The target is a DUF2267 domain-containing protein from Methanobacterium, and the sequence used here may be just one domain of it. Its binding site combines nonpolar patches on helices with polar loops alongside them.

Target sequence: MVKTAFSSIEKSTQKTKEWLHEMQDDLGWEDENMVYIAFRSVIQTLRDRLPLEEAIELGDELPMVMKGIYYEGYSTRHKPDKIKNREEFFQKVQEKTPKRPIKTEEATRAVFHLLENRLGGAGEIKQVRSNLPKDIQNLWKSSTSKK

Starting design, a 72-residue minibinder: DEDESRLIKMKVFLEFQDEFEKDVEALKDASPEEKEKFKKLFSKFKQLFKTNLDIEDEEFDYEEELMEEYLN

Modelled complex:
């Protein structure tokens, strides 16, 4: 494979594709558009639940293209949203998903796994997680398996 | 009315501008194919910033001038 020099902007686009492909593999969904919509809906719900400082710090860790997805429609008025448990979180995710139900718990767990896998080494994900109600924090440990 | 989101979105745009300038500098000696690939990528980023971060078309005037001068 012959590669040319890659611009910083091109590298950000490629990294975003890698994140979404990892999420798709985790979910096992065939529809790439639904993976994108699920990612957008979950990350924006998380953004809206975090205190302003934490929302900005999470945004700073994202690739440039994902910052665009993350900050789309963001308003700091009336934030953080009053989300007290996972059911309320899932309801907000569904509200951001156009016109068809998705498996919101599965999508939420997949995004949280993605964030842990990509950003967990820096410690900022621990801070983001600790700002959430414990019921929602437990979604980061999605494994019911041998682990 | 005390919505700080506009400032946050503009700060992201300024980060883009910094990366764009570095990219143009790196590409001024590049092949025509590499330059054309970058122009197409810029168009996609411009659309992203306009639709998602509410950046006005006029905010891209500087970038358009740089591309016209150095990548054509």
């Amino acid at each position: 494979m012959v590669k040319t020099a890659f611009s910083s902007i091109e590298k950000s686009t490629q990294k975003t594709k890698e994140w979404l492909h990892e999420m798709q593999d985790d979910l096992g969904w065939e529809d790439e558009n639904m993976v994108y919509i699920a990612f957008r809906s979950v990350i924006q719900t998380l953004r809206d639940r975090l205190p302003l400082e934490e929302a900005i710090e999470l945004g700073d860790e994202l690739p440039m293209v994902m910052k665009g997805i993350y900050y789309e429609g963001y308003s700091t008025r009336h934030k953080p949203d009053k989300i007290k448990n996972r059911e309320e979180f899932f309801q907000k995710v569904q509200e951001k998903t156009p016109k068809r139900p998705i498996k919101t718990e599965e999508a939420t767990r997949a995004v949280f796994h993605l964030l842990e896998n990509r950003l967990g080494g820096a410690g900022e994900i621990k801070q983001v997680r600790s700002n959430l109600p414990k019921d929602i924090q437990n979604l980061w440990k999605s494994s019911t398996s041998k682990k | 009315d005390e919505d700080e989101s506009r400032l946050i979105k503009m700060k992201v745009f300024l980060e883009f501008q910094d990366e764009f300038e570095k990219d143009v500098e790196a590409l001024k000696d590049a092949s025509p194919e590499e330059k054309e690939k970058f122009k197409k990528l810029f168009s996609k980023f411009k659309q992203l910033f306009k639709t998602n971060l509410d950046i006005e078309d006029e905010e891209f005037d500087y970038e358009e001038e740089l591309m016209e001068e150095y990548l054509n």

All structures and binding effects described here are computed predictions, not measurements. Each trial edits the binder and is compared with the working design, the best so far. Residues belong to the binder unless identified as the target's.

Would arginine in place of Glu15, asparagine in place of Asp23 and aspartate in place of Asn52 strengthen the binder's grip?

Prediction: No, they weaken it greatly, and the model cannot place the binder reliably. In the first helix, Glu15 forms a salt bridge with target Lys67, while Asp23 hydrogen-bonds to the target backbone at Ser8 and Ile9. In the second, Asn52 bonds to the backbone of target Gly68, beside target Glu72. Arg15 and Asp52 would each face a like charge, a plausible cause, though neither is tested alone.

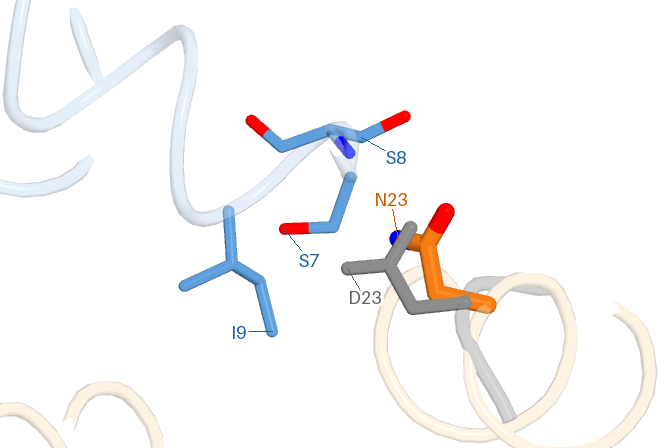
Asparagine in place of Asp23, laid onto the earlier pose by target Ser7, Ser8 and Ile9, with the old side chain gray, the new one orange and target residues blue. Dashes in these pictures mark polar contacts in a single prediction; the description keeps to bonds found in a majority of the models.

Before glutamine in place of Lys9 and glycine in place of Phe45 go on an order sheet, do they hurt binding?

Prediction: Yes, binding suffers badly, and no dependable pose emerges. Lys9 lies against target Tyr71 and bonds to the backbone of target Tyr74. Phe45, in the second helix, covers target Ile9, Met64 and Val65. Glycine probably leaves that patch bare and loosens the helix, but glutamine may share the blame.

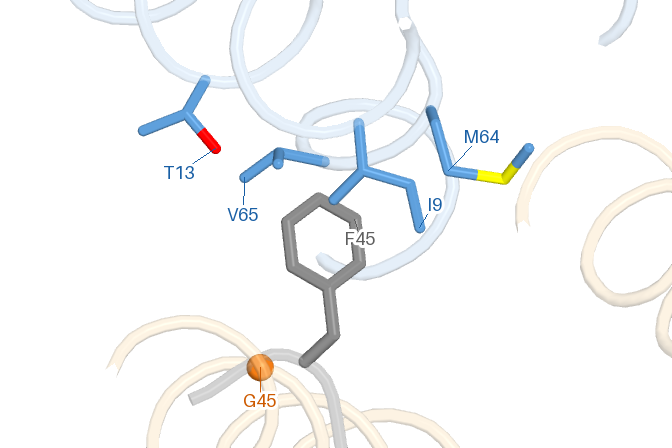
Glycine in place of Phe45, laid onto the earlier pose near target Ile9, Thr13, Met64 and Val65.

Are arginine in place of Lys9 and aspartate in place of Glu34 deleterious to binding?

Prediction: Yes, deleterious, and the pose is uncertain. Both edits preserve charge but alter shape. Arginine's broad tip may fit poorly by target Tyr71 and Tyr74, or the shorter aspartate may miss target Thr4, which Glu34 touches.

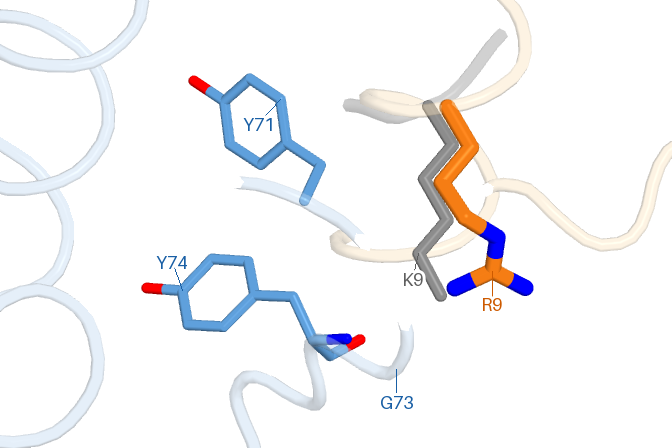
Arginine in place of Lys9, with target Tyr71, Gly73 and Tyr74.

Does the binder bind better with isoleucine in place of Glu4?

Prediction: No, far worse, with no trustworthy pose. Glu4 sits in the opening loop and bonds to target Thr76 through its backbone, which isoleucine could also do. The contacts therefore leave the loss unexplained, though a branched side chain might restrict the loop's shape.

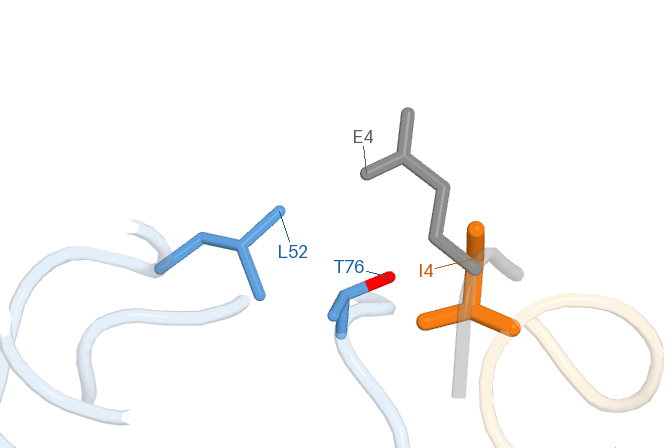
Isoleucine in place of Glu4, with target Leu52 and Thr76.

True or false: isoleucine in place of Glu4, with phenylalanine in place of both Leu48 and Leu53, would cost the binder some binding.

Prediction: True, much is lost, and the binder's placement is unclear. Leu48 rests on target Val65, and Leu53 on target Gly68 and Tyr71. Larger rings might crowd these spots, but Ile4 alone already causes a large loss, so this trial says little about them.

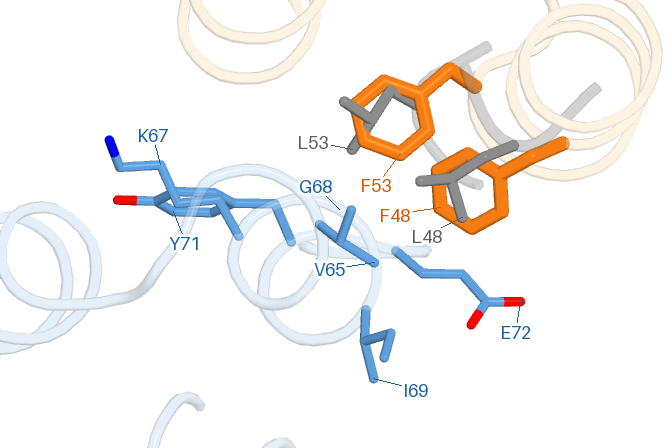
Phenylalanine in place of Leu48 and Leu53, with target Val65, Gly68 and Tyr71.

Good or bad for binding: leucine in place of Glu19?

Prediction: Good. This first-helix position gives up a hydrogen bond to target Ser8 but still touches that residue, and Glu2 gains a backbone bond to target Thr76. Leucine favors helices and is easier to bury than a charge, which may suit the neighborhood of target Ile9. The working design now carries Leu19.

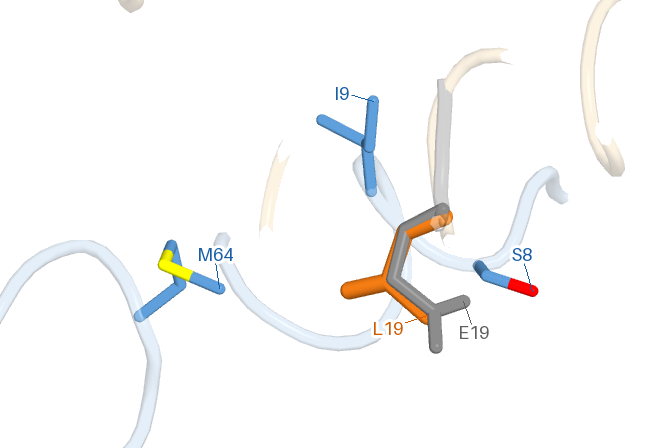
Leucine in place of Glu19, with target Ser8, Ile9 and Met64.

Would arginine in place of Glu15, lysine in place of Phe38 and glycine in place of Phe45 tighten the binder's hold?

Prediction: No, the hold is far weaker and the pose unresolved. The edits remove the acidic partner of target Lys67 and strip away rings that flank target Ile9. Arg15 and Gly45 have each appeared in an earlier large loss, always alongside other edits, so their separate costs are unknown.

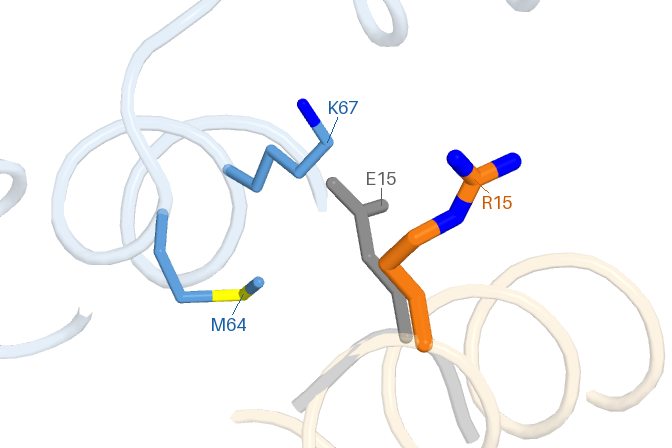
Arginine in place of Glu15, laid onto the earlier pose beside target Met64 and Lys67.

Before anyone orders histidine in place of Asp3, phenylalanine in place of Glu34 and threonine in place of Asn52, do they harm binding?

Prediction: Yes, binding suffers. Asp3 hydrogen-bonds to target Ser75 and Thr76, whereas His3 finds no lasting partner and the loop rearranges its bonds. Thr52 stays against target Gly68 but lacks asparagine's bond to that backbone. Phe34 only grazes the target, so probably offers little in return for the lost polar contacts.

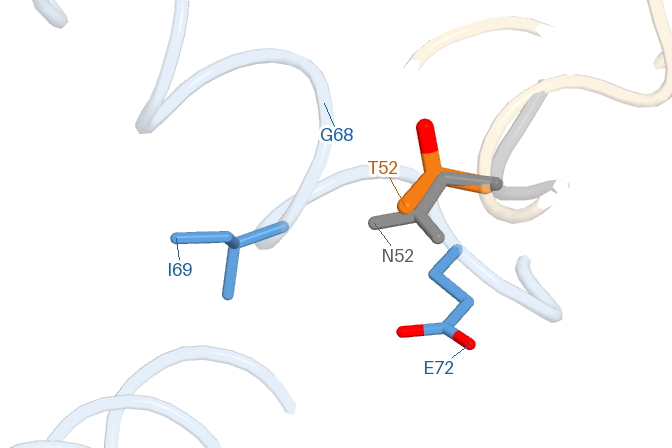
Threonine in place of Asn52, with target Gly68, Ile69 and Glu72.

Are leucine in place of Lys9, histidine in place of Lys37 and leucine in place of Phe45 detrimental to binding?

Prediction: Yes, severely, and the model settles on no reliable arrangement. Leu9 cannot make lysine's side-chain bond to target Tyr74, a mostly neutral His37 is a poor salt-bridge partner for target Glu10, and Leu45 offers the nonpolar patch less surface. Any of these could contribute.

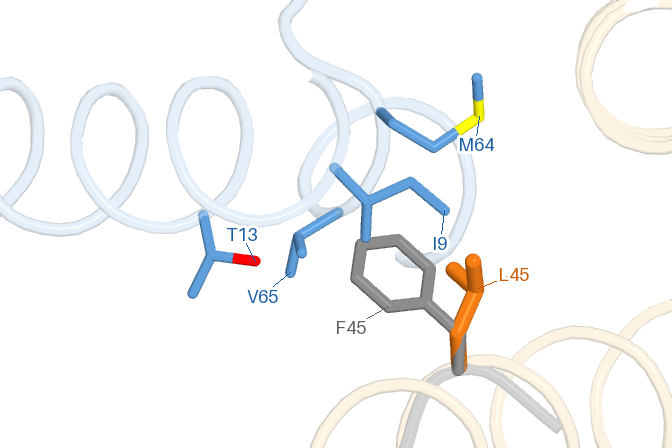
Leucine in place of Phe45, laid onto the earlier pose near target Ile9, Thr13, Met64 and Val65.

Does the binder bind better with histidine in place of Glu4 and proline in place of Glu56?

Prediction: Yes, better. His4 keeps the backbone bond to target Thr76 and adds contact with target Leu52, although Ser5 and Lys9 lose some contact with target Tyr74. A flat, polar ring may fit here in a way isoleucine does not. Position 56 has no persistent target contact before or after, but proline could help by stiffening its loop. Both edits enter the working design.

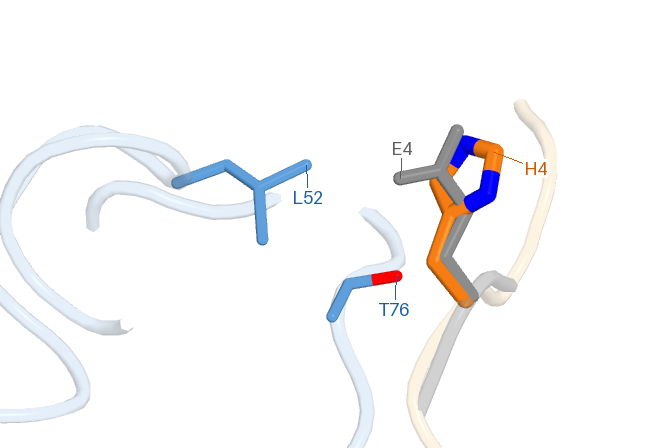
Histidine in place of Glu4, with target Leu52 and Thr76.

True or false: histidine in place of Leu48 would cost the binder some binding.

Prediction: True, binding is lost. Leu48 by now only brushes the target, whereas histidine lies against target Val65 and Gly68 and bonds to the former's backbone. However, Asn52 loses its bond to target Gly68, and Leu53 leaves target Tyr71. The new contacts may not repay what is disturbed farther along the helix.

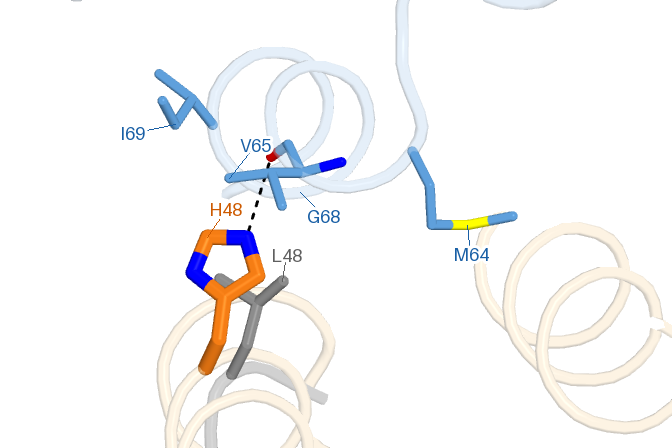
Histidine in place of Leu48, with target Met64, Val65, Gly68 and Ile69.

Good or bad for binding: arginine in place of Lys37, phenylalanine in place of Lys44 and histidine in place of Leu48?

Prediction: Good. Arg37 keeps the salt bridge to target Glu10 and lies more closely against it. Phe44 reaches target Val65, where lysine had no stable contact, plausibly extending the nonpolar cover. His48 makes the same contacts as before, and Asn52 again loses its bond. Since His48 alone is unfavorable, the gain apparently needs one or both of its companions. All three join the working design.

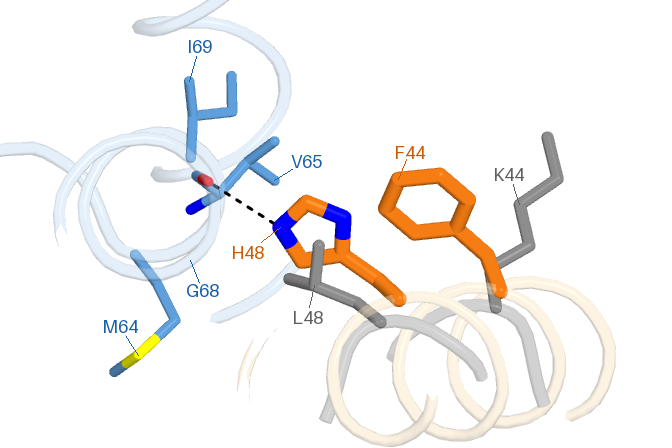
Histidine in place of Leu48 and phenylalanine in place of Lys44, with target Met64, Val65 and Gly68.

Would tyrosine in place of Phe38 and histidine in place of Phe45 strengthen the grip?

Prediction: No, binding stays roughly where it was. Tyr38 touches target Ser7 just as phenylalanine does. His45 keeps target Ile9 and trades contact with target Met64 and Val65 for a hydrogen bond to target Thr13. Elsewhere, Lys11 pairs with target Asp60 and Asn52 regains its bond, so polar gains may offset the lost nonpolar contact. Neither edit is kept.

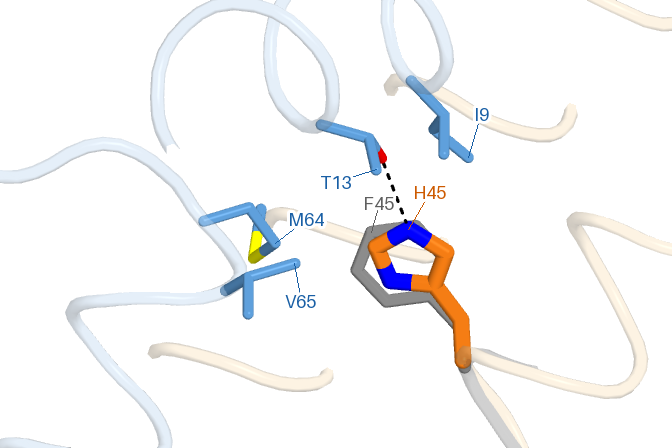
Histidine in place of Phe45, with target Ile9, Thr13, Met64 and Val65.

Before aspartate in place of Glu2 goes on an order sheet, does it hurt binding?

Prediction: Yes, it does. Glu2 bonds to target Thr76 through its backbone, while Asp2 hydrogen-bonds to target Ser75 and Thr76 and touches target Arg77. Meanwhile, Asp3 loses its hold on target Ser75 and the Thr76 backbone. The neighboring aspartates seem to compete for the same partners.

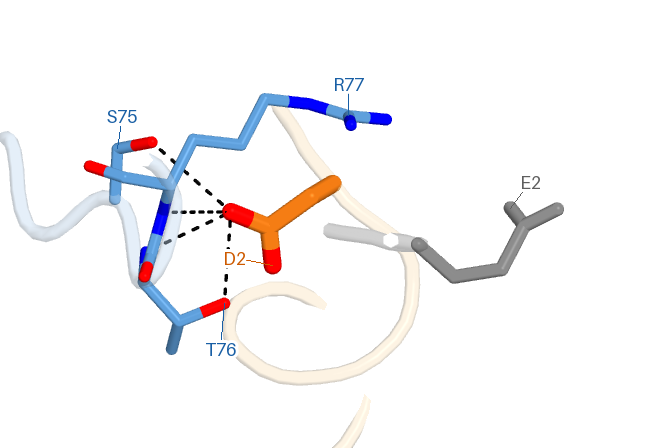
Aspartate in place of Glu2, with the old binder laid onto the new pose by target Ser75, Thr76 and Arg77.

Are aspartate in place of Glu2, asparagine in place of Asp29 and isoleucine in place of Leu41 deleterious to binding?

Prediction: Yes, deleterious. Asp2 again takes over bonds from Asp3, which may be explanation enough. Position 29 has no regular target partner with either residue. Ile41, in the second helix, keeps leucine's contacts with target Ile9 and Glu10 but no longer reaches target Thr13.

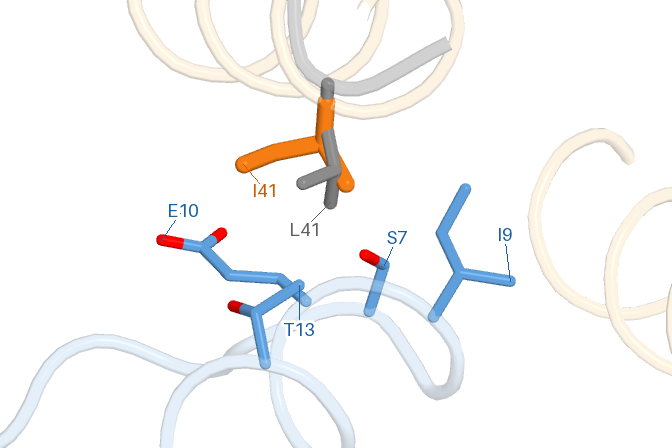
Isoleucine in place of Leu41, with target Ile9, Glu10 and Thr13.

Does the binder bind better with leucine in place of Ile8, aspartate in place of Leu41 and serine in place of Asn52?

Prediction: No, far worse. Leu8 retains contact with target Ile56 and Tyr71 and adds target Tyr74, while Ser52 keeps asparagine's neighbors. Asp41 is the likeliest cause, since it replaces a well-nestled nonpolar side chain with a negative charge close to target Glu10. Leu19 and Phe44 also lose nonpolar contacts.

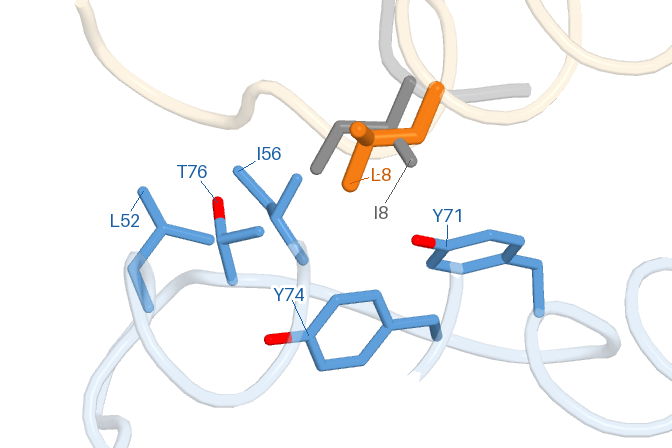
Leucine in place of Ile8, with target Ile56, Tyr71 and Tyr74.

True or false: serine in place of Asp1 and tyrosine in place of Phe38 would cost the binder some binding.

Prediction: True, a great deal is lost. Position 1 only skims target Arg77 either way, though serine removes a charge that could attract it. Tyr38 keeps target Ser7 and adds target Ile9, while Phe20 loses target Ile9 and Leu41 loses target Thr13. These modest shifts do not explain so large a drop, especially as Tyr38 also appears in a neutral trial.

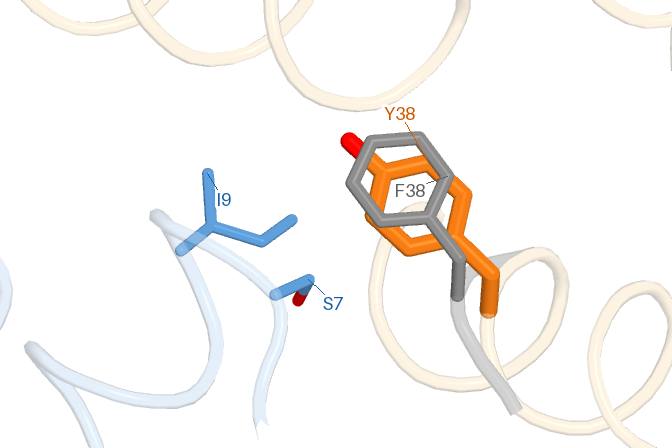
Tyrosine in place of Phe38, with target Ser7 and Ile9.

The best design overall carries His4, Leu19, Arg37, Phe44, His48 and Pro56. It is predicted to bind far better than the starting design, and its interface is modelled with confidence.

Final sequence: DEDHSRLIKMKVFLEFQDLFEKDVEALKDASPEEKERFKKLFSFFKQHFKTNLDIPDEEFDYEEELMEEYLN

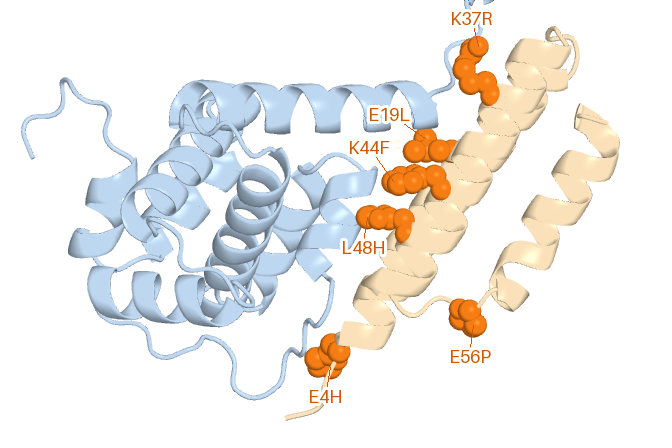
The final complex, with the target pale blue, the binder pale orange and side chains that differ from the start shown as orange spheres.

What does this target want from a binder? The predictions favor nonpolar cover over target Ile9, Met64 and Val65, supplied by Phe16, Leu19, Phe20, Leu41, Phe44, Phe45 and Phe49, although histidine at 45 is tolerated alongside Tyr38. Ile8, Lys9, Val12 and Leu53 enclose target Tyr71. Several of these positions are never edited, so their importance is inferred from contacts alone.

Around that core, the favored design has an acid at 15 for target Lys67, a base at 37 for target Glu10, and Asp23 bonding to the target backbone at Ser8 and Ile9. In the opening loop, Glu2, Asp3 and His4 hold the target's Ser75 to Arg77 stretch.

The clearest single edits to avoid are isoleucine at 4, aspartate at 2, and histidine at 48 without Arg37 and Phe44. Combined edits also argue, less directly, against glycine at 45, replacing Lys9, and placing like charges opposite target Lys67 or Glu10. Throughout, the predictions favor new contacts that leave the important existing ones in place.